The starting design is a 114-residue nanobody modelled against ferrous iron transport protein A. Its CDR2 loop lies against a partly helical patch of the target, while CDR1 and CDR3 reach the neighbouring strands and loops.

Target sequence: MENLRPLCLIPMGKTGSIKKITGKDIIKRRLMDLGFVEGTAVKAVRKSPTGDPTAYLVKGVLIALRKEEASMVLCVEGGVSNERGFPRGD

Starting nanobody: QVQLVESGGGLVQVGGSLRLSCVVSGSTFAYSIGGWYRQAPGKRREMVADISVIGSTKYAGSVKGRFTISRDNAKKTSYLQMNNVKPEDTGVYYCRLEYVGTYWGQGTQVTVSS

The predicted pose of the binder on its target:
Amino acid sequence: MENLRPLCLIPMGKTGSIKKITGKDIIKRRLMDLGFVEGTAVKAVRKSPTGDPTAYLVKGVLIALRKEEASMVLCVEGGVSNERGFPRGD
Amino acid sequence: QVQLVESGGGLVQVGGSLRLSCVVSGSTFAYSIGGWYRQAPGKRREMVADISVIGSTKYAGSVKGRFTISRDNAKKTSYLQMNNVKPEDTGVYYCRLEYVGTYWGQGTQVTVSS
Repeated sequence: MENLRPLCLIPMGKTGSIKKITGKDIIKRRLMDLGFVEGTAVKAVRKSPTGDPTAYLVKGVLIALRKEEASMVLCVEGGVSNERGFPRGD
Repeated sequence: QVQLVESGGGLVQVGGSLRLSCVVSGSTFAYSIGGWYRQAPGKRREMVADISVIGSTKYAGSVKGRFTISRDNAKKTSYLQMNNVKPEDTGVYYCRLEYVGTYWGQGTQVTVSS
């Protein structure tokens, strides 16, 4: 049903909805304090020229995360419409 | 609009200690990865240490156990504590900020002498 993806695998320019944060409790708390909480939209905005870190937009703030930190944030990509299939109109 | 100003460089004896500071202008410091790089004459600029928004640190192998990076978000400052310095630590030290781009300071000279 849910296609959970690590935040680090959300393509540049795309948005994910946070479902859970993995890792140690201290790291979870720090990420939550920055706004990474369940139900929050996060957009991958820009990757550093060296490939790491990546700037993420969350709750109106751009935050730079390393790949290993972003990998702890599990998301569902995009909206929920059409995932159950509506009857064909044709 | 983001400016990084390093301070604390100078002459230090082998085995001595020195603390470098990088004061960052602007409101983005708390959301960025801070770092220190260095460049010796005739060599490429190399990473020394960095510290993430959640406080995770990384060090070059040549400085592990001797240097410590830290940050104070209230002062918008990152620090590099250099202990037990060696002649190979001589160079210009640059503060680095990674946010929606890479920002560099102008550099501060550290010279290790016997």

All structures and binding effects here come from computation, with nothing measured. Numbering runs sequentially along each chain, without an antibody scheme.

The target's Arg66 is a hub, contacted by the binder's Ile33, Asp50, Ser52, Ser56 and Lys58. The binder's Tyr31 lies along a target strand and makes a backbone hydrogen bond with Ala64 there. Each variant alters the best binder so far, called the reference, and the residues it touches belong to the target.

## Variant 1: S52D

The binder's Ser52 rests against Arg66 and hydrogen-bonds to Glu69. S52D is evaluated for binding, and the prediction is unfavorable. Aspartate forms a salt bridge with Arg66, but it loses the hydrogen bond and sits close to the negative Glu69. Repulsion probably outweighs the gain.

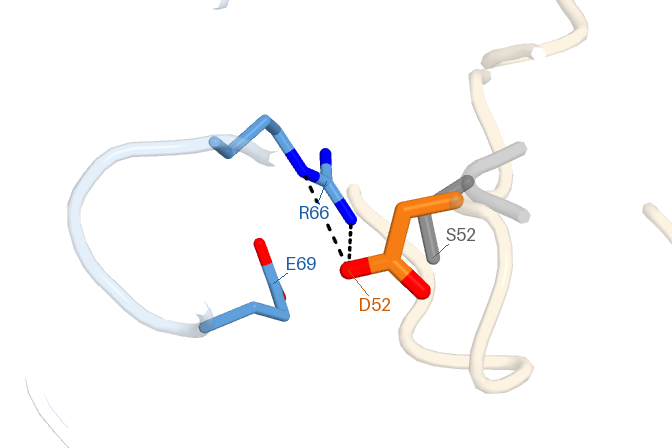
S52D beside the target's Arg66 and Glu69, with the old side chain gray, the new one orange and target residues blue. These views use one predicted model apiece and draw its polar contacts as dashes; the discussion ignores those that don't recur across predictions.

## Variant 2: G101D

Gly101, in CDR3, has no steady target contact. When G101D enters the reference, predicted binding holds steady. The aspartate only grazes Arg46, apparently too little to matter, and is not kept.

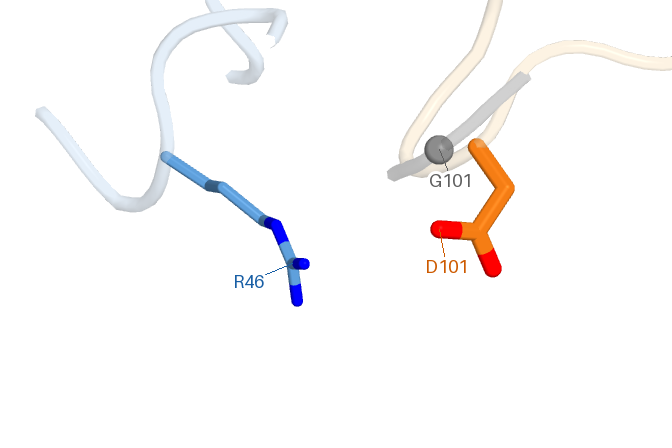
G101D and the target's Arg46.

## Variant 3: S52E/V100F

Ser52 touches Arg66 and Glu69, while the binder's Val100 lies against Arg46 and Leu62. S52E/V100F gives a much worse predicted binder, with no reliable placement on the target. Another acid near Glu69 is a plausible problem, but the larger phenylalanine could also contribute.

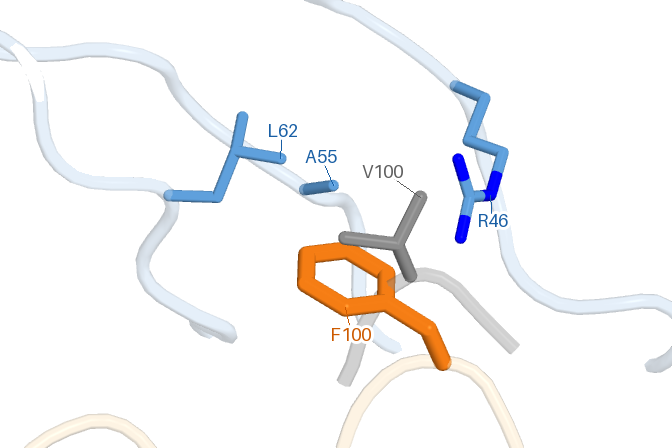
V100F with the target's Arg46, Ala55 and Leu62.

## Variant 4: Y31P/D50L

Tyr31 covers Val61 and Ile63 and bonds to the Ala64 backbone, while Asp50 forms a salt bridge with Arg66. The computed verdict on Y31P/D50L is strongly unfavorable, and no dependable pose emerges. Proline has no backbone NH to donate and leucine has no charge, so either could be responsible.

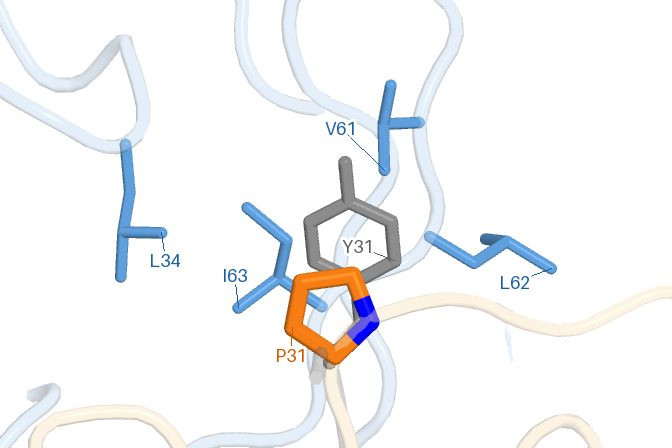
Y31P with the target's Leu34, Val61, Leu62 and Ile63.

## Variant 5: D50H

This replacement alters only Asp50, the salt-bridge partner of Arg66. With D50H, predicted binding declines and the pose becomes uncertain. Histidine cannot supply a negative charge, which suggests that the salt bridge helps anchor the nanobody.

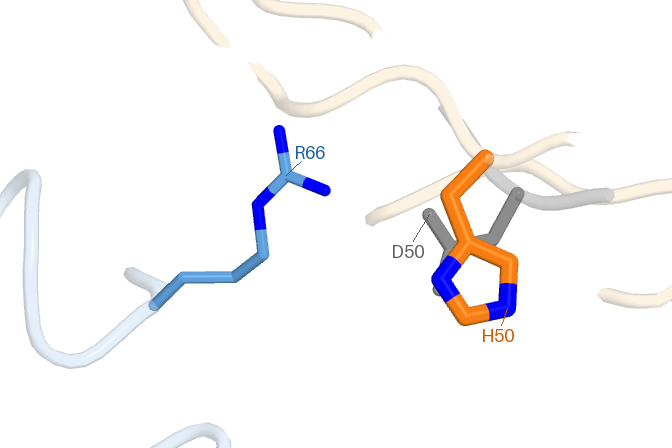
D50H and the target's Arg66.

## Variant 6: I54Y

The binder's Ile54 nestles among Ile27, Arg30, Leu31 and Glu69, and its backbone hydrogen-bonds to Arg30. I54Y makes a far worse binder in the prediction, without a convincing pose. Tyrosine's rigid ring may be too large for this helical pocket.

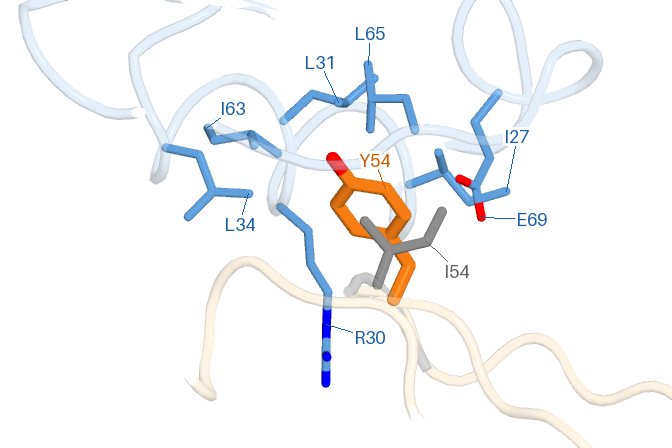
I54Y among target residues including Ile27, Arg30, Leu31 and Glu69.

## Variant 7: S52W

Ser52 fits a small hydroxyl group beside Arg66 and Glu69. S52W is assessed, and the predicted effect is very unfavorable. The model cannot settle on a pose, probably because tryptophan needs much more room than serine.

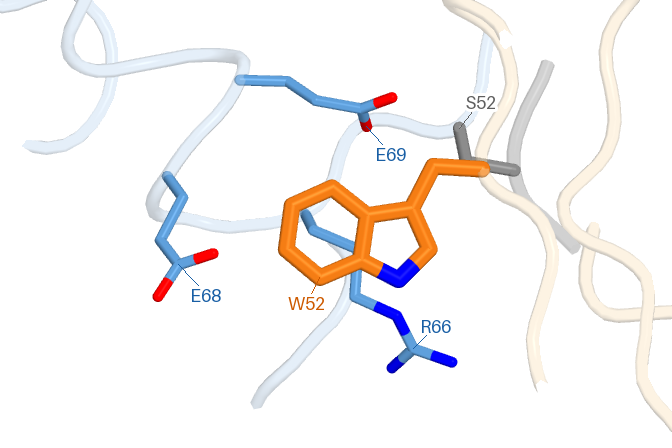
S52W with the target's Arg66, Glu68 and Glu69.

## Variant 8: V53M/R96S

The binder's Val53 touches the target's Leu34, while Arg96 in CDR3 has no steady partner. When V53M/R96S is introduced, predicted binding falls sharply and no trustworthy pose remains. Methionine might crowd the interface, or Arg96 might support its own loop; the pair cannot separate these possibilities.

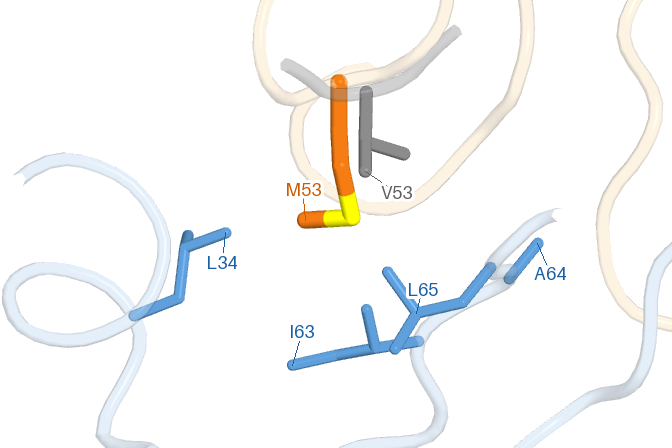
V53M with the target's Leu34, Ile63, Ala64 and Leu65.

## Variant 9: I54L

Ile54 occupies the pocket lined by Ile27, Arg30, Leu31 and Glu69. I54L yields a better predicted binder and becomes the reference. Leucine keeps the same partners and the backbone bond to Arg30, so the contacts alone don't explain the gain. It is the same size but branches farther from the backbone, which may fit more comfortably.

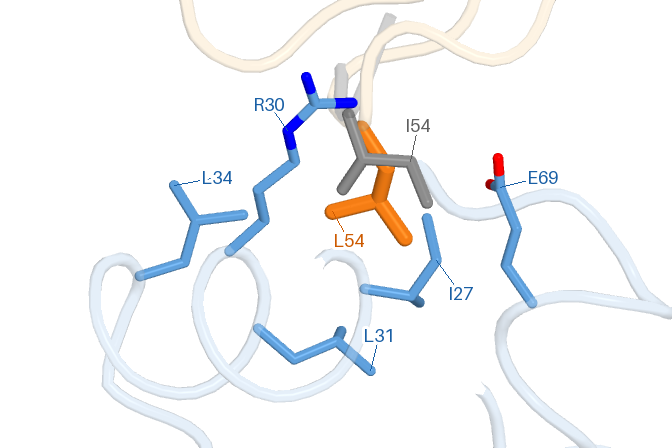
I54L with the target's Ile27, Arg30, Leu31, Leu34 and Glu69.

## Variant 10: G34V

The binder's Gly34, in CDR1, makes no lasting contact with the target. The computed call on G34V is favorable, and it joins the reference. Valine has no steady contact either, so any benefit is presumably indirect, perhaps from stiffening the backbone or filling space within the nanobody.

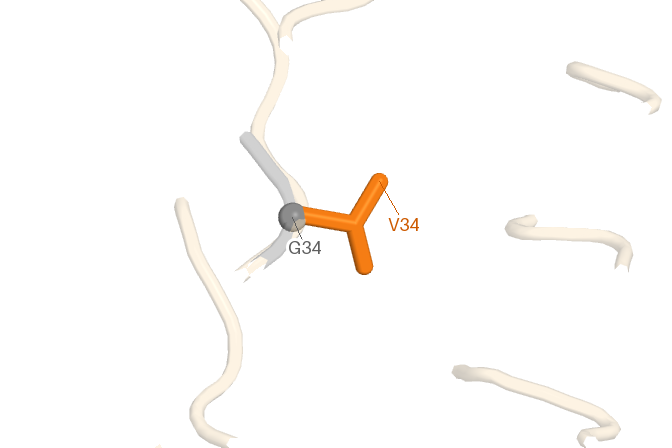
G34V, with no target residue near enough to be drawn.

## Variant 11: K58R/Y99G

Lys58 lies against the like-charged Arg66 and forms a salt bridge with Glu68. The binder's Tyr99 rests on Leu62 and hydrogen-bonds to its backbone. With K58R/Y99G, predicted binding improves, and both replacements are carried forward.

Arg58 stays against Arg66 but lacks the Glu68 bridge. Gly99 gives up Leu62 and makes a backbone hydrogen bond to Arg46. Elsewhere, the binder's Glu98 gains packing against Ser48, and Val53 loses a contact with Ile63. Glycine may let CDR3 settle differently, though neither replacement can be credited alone.

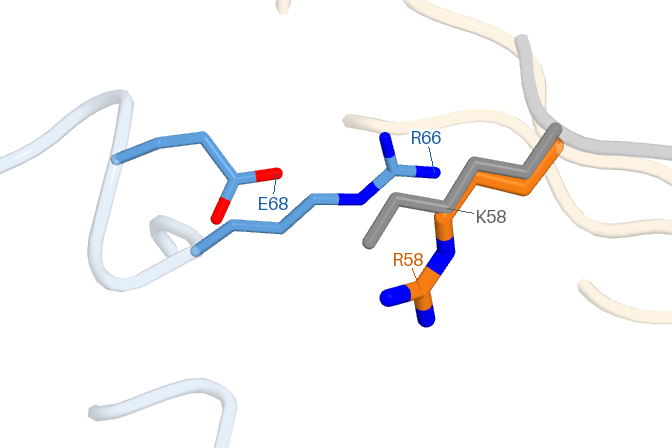
K58R with the target's Arg66 and Glu68.

## Variant 12: D50W

Asp50 still pairs with Arg66 in the reference. D50W produces a much worse modelled binder. Tryptophan touches Arg66 but cannot form the salt bridge, and the binder's Ser52, Ser56 and Arg58 all lose contacts with that arginine. The missing charge and added bulk appear to unsettle the whole cluster.

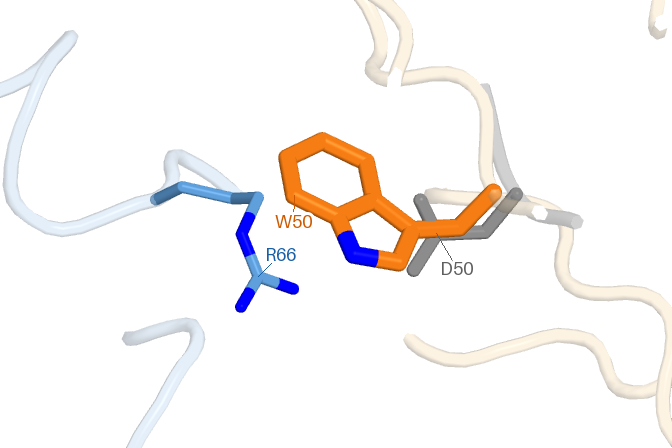
D50W and the target's Arg66.

## Variant 13: L54Q/E98Q

Leu54 fills the helical pocket and by now also reaches Leu65. Glu98 forms a salt bridge with Arg46 and lies against Ser48 and Pro53. The prediction for L54Q/E98Q is heavily unfavorable, with no credible pose. One replacement puts a polar group in a greasy site and the other removes a charge pair; either could be costly.

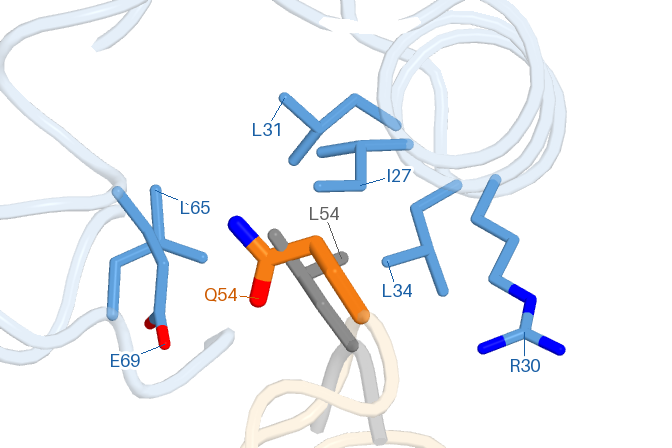
L54Q among target residues including Ile27, Arg30, Leu31 and Leu65.

## Variant 14: V100L

The binder's Val100 now rests on Leu62. When V100L is introduced, expected binding stays about level, so valine remains. Leucine keeps that contact and adds a backbone hydrogen bond to Arg46. The site seems to accept either aliphatic side chain.

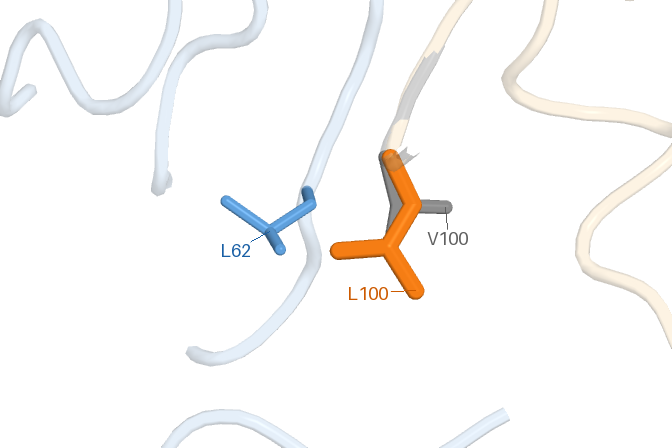
V100L and the target's Leu62.

## Variant 15: R58N/T102D

Arg58 sits against Arg66, and the binder's Thr102 hydrogen-bonds to Arg46. R58N/T102D brings no real change in predicted binding and is not kept. Asn58 only brushes Arg66, and Asp102 has no steady partner. Glu98 loses its packing on Ser48 and Pro53, while Val53 gains the target's Leu34 and Val100 gains Ile63. These shifts may roughly cancel.

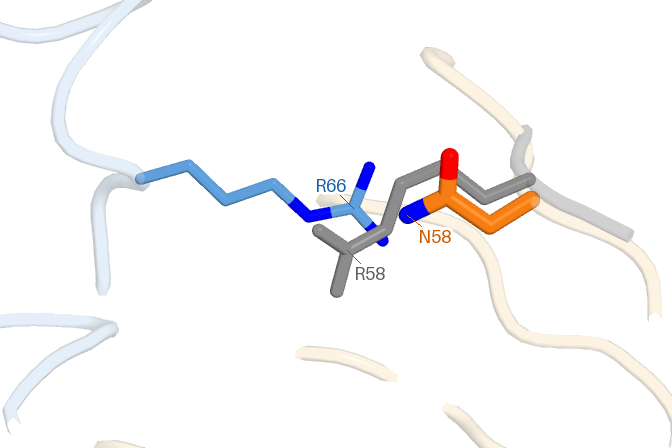
R58N and the target's Arg66.

## Variant 16: I33A

The binder's Ile33 packs against Pro53 and Arg66. I33A is evaluated, and the computed call is unfavorable. Alanine makes only glancing contact with Pro53 and Ala64. Val53 picks up Ala64, and Arg58 forms a salt bridge with the target's Asp52, but these evidently do not replace isoleucine's hydrophobic bulk.

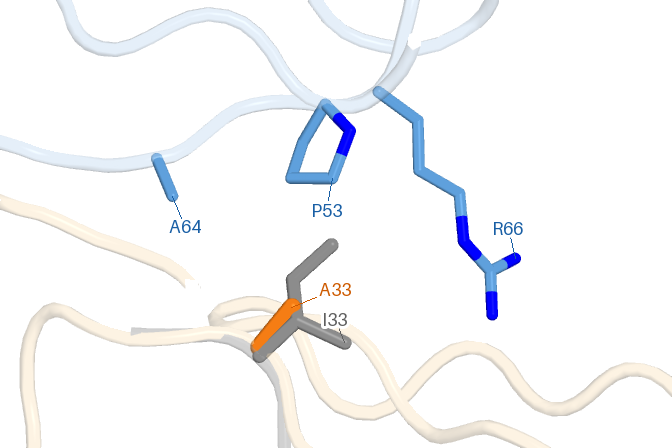
I33A with the target's Pro53, Ala64 and Arg66.

## Variant 17: S52D

Ser52 still touches Arg66 and hydrogen-bonds to Glu69. When S52D is introduced into this later reference, predicted binding drops steeply. Aspartate again pairs with Arg66 while sitting near Glu69, and Leu54 also loses its contact with Leu65. The repulsion may be nudging CDR2 out of position.

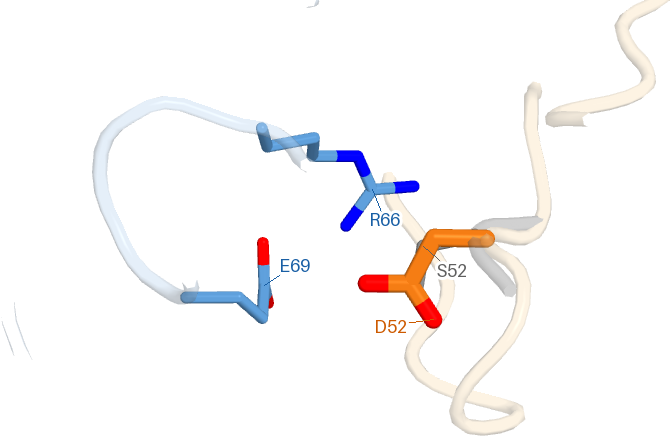
S52D with the target's Arg66 and Glu69.

## Variant 18: Y31H/L54D

Tyr31 covers the target's Leu34, Val61 and Ile63 and bonds to Ala64, while Leu54 fills the helical pocket. Y31H/L54D is a far worse binder by prediction, and its placement is unresolved. Histidine offers less hydrophobic surface, and aspartate would bring a charge among nonpolar residues and near Glu69. Their separate effects are unknown.

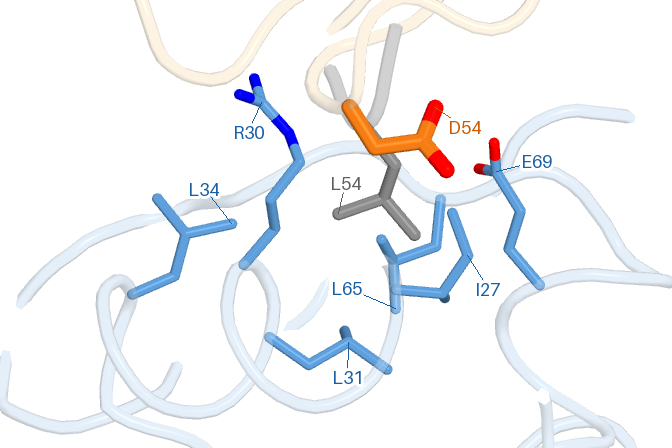
L54D laid onto the reference's pose, with target residues including Ile27, Arg30, Leu31 and Glu69.

## Variant 19: G99A

The binder's Gly99 hydrogen-bonds to Arg46 through its backbone. For G99A, the modelled effect on binding is unfavorable. Alanine loses that bond and merely skims Ala64, while Glu98 loses its packing on Ser48 and Val53 regains Ile63. This partly reverses the shifts in variant 11, suggesting that this loop arrangement depends on glycine.

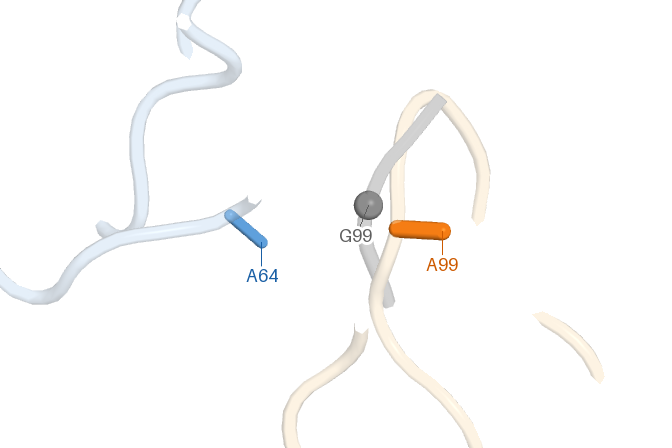
G99A and the target's Ala64.

## What the target wants

The best design carries G34V/I54L/K58R/Y99G. It is predicted to bind far better than the start, with a confidently modelled interface.

Final nanobody: QVQLVESGGGLVQVGGSLRLSCVVSGSTFAYSIVGWYRQAPGKRREMVADISVLGSTRYAGSVKGRFTISRDNAKKTSYLQMNNVKPEDTGVYYCRLEGVGTYWGQGTQVTVSS

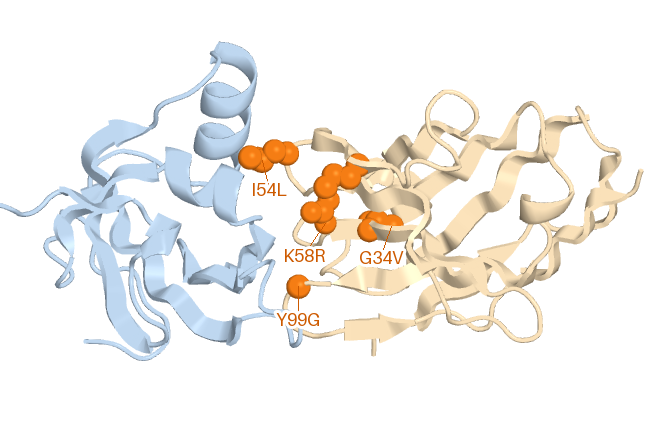
The whole final complex, with the target pale blue, the binder pale orange and side chains that differ from the start as orange spheres.

Around the target's Arg66, the predictions favor a binder with aspartate at 50, small neutral serine at 52 and a substantial hydrophobic side chain at 33. They favor leucine at 54 for the helical pocket, and valine over glycine at 34, away from direct contact. Tyr31, with its hydrophobic packing and backbone bond, looks worth keeping, although it is never replaced alone.

In CDR3, the favored design addresses the target's Arg46 with Glu98, the backbone of Gly99 and Thr102. Position 100 accepts valine or leucine against the target's Leu62, and positions 58, 101 and 102 seem more forgiving than the core.

The predictions argue against losing the charge at 50, placing an acid or a bulky ring at 52, shrinking 33 to alanine and adding a methyl group at 99. At 54 they disfavor tyrosine and, on weaker evidence from paired replacements, polar or charged side chains.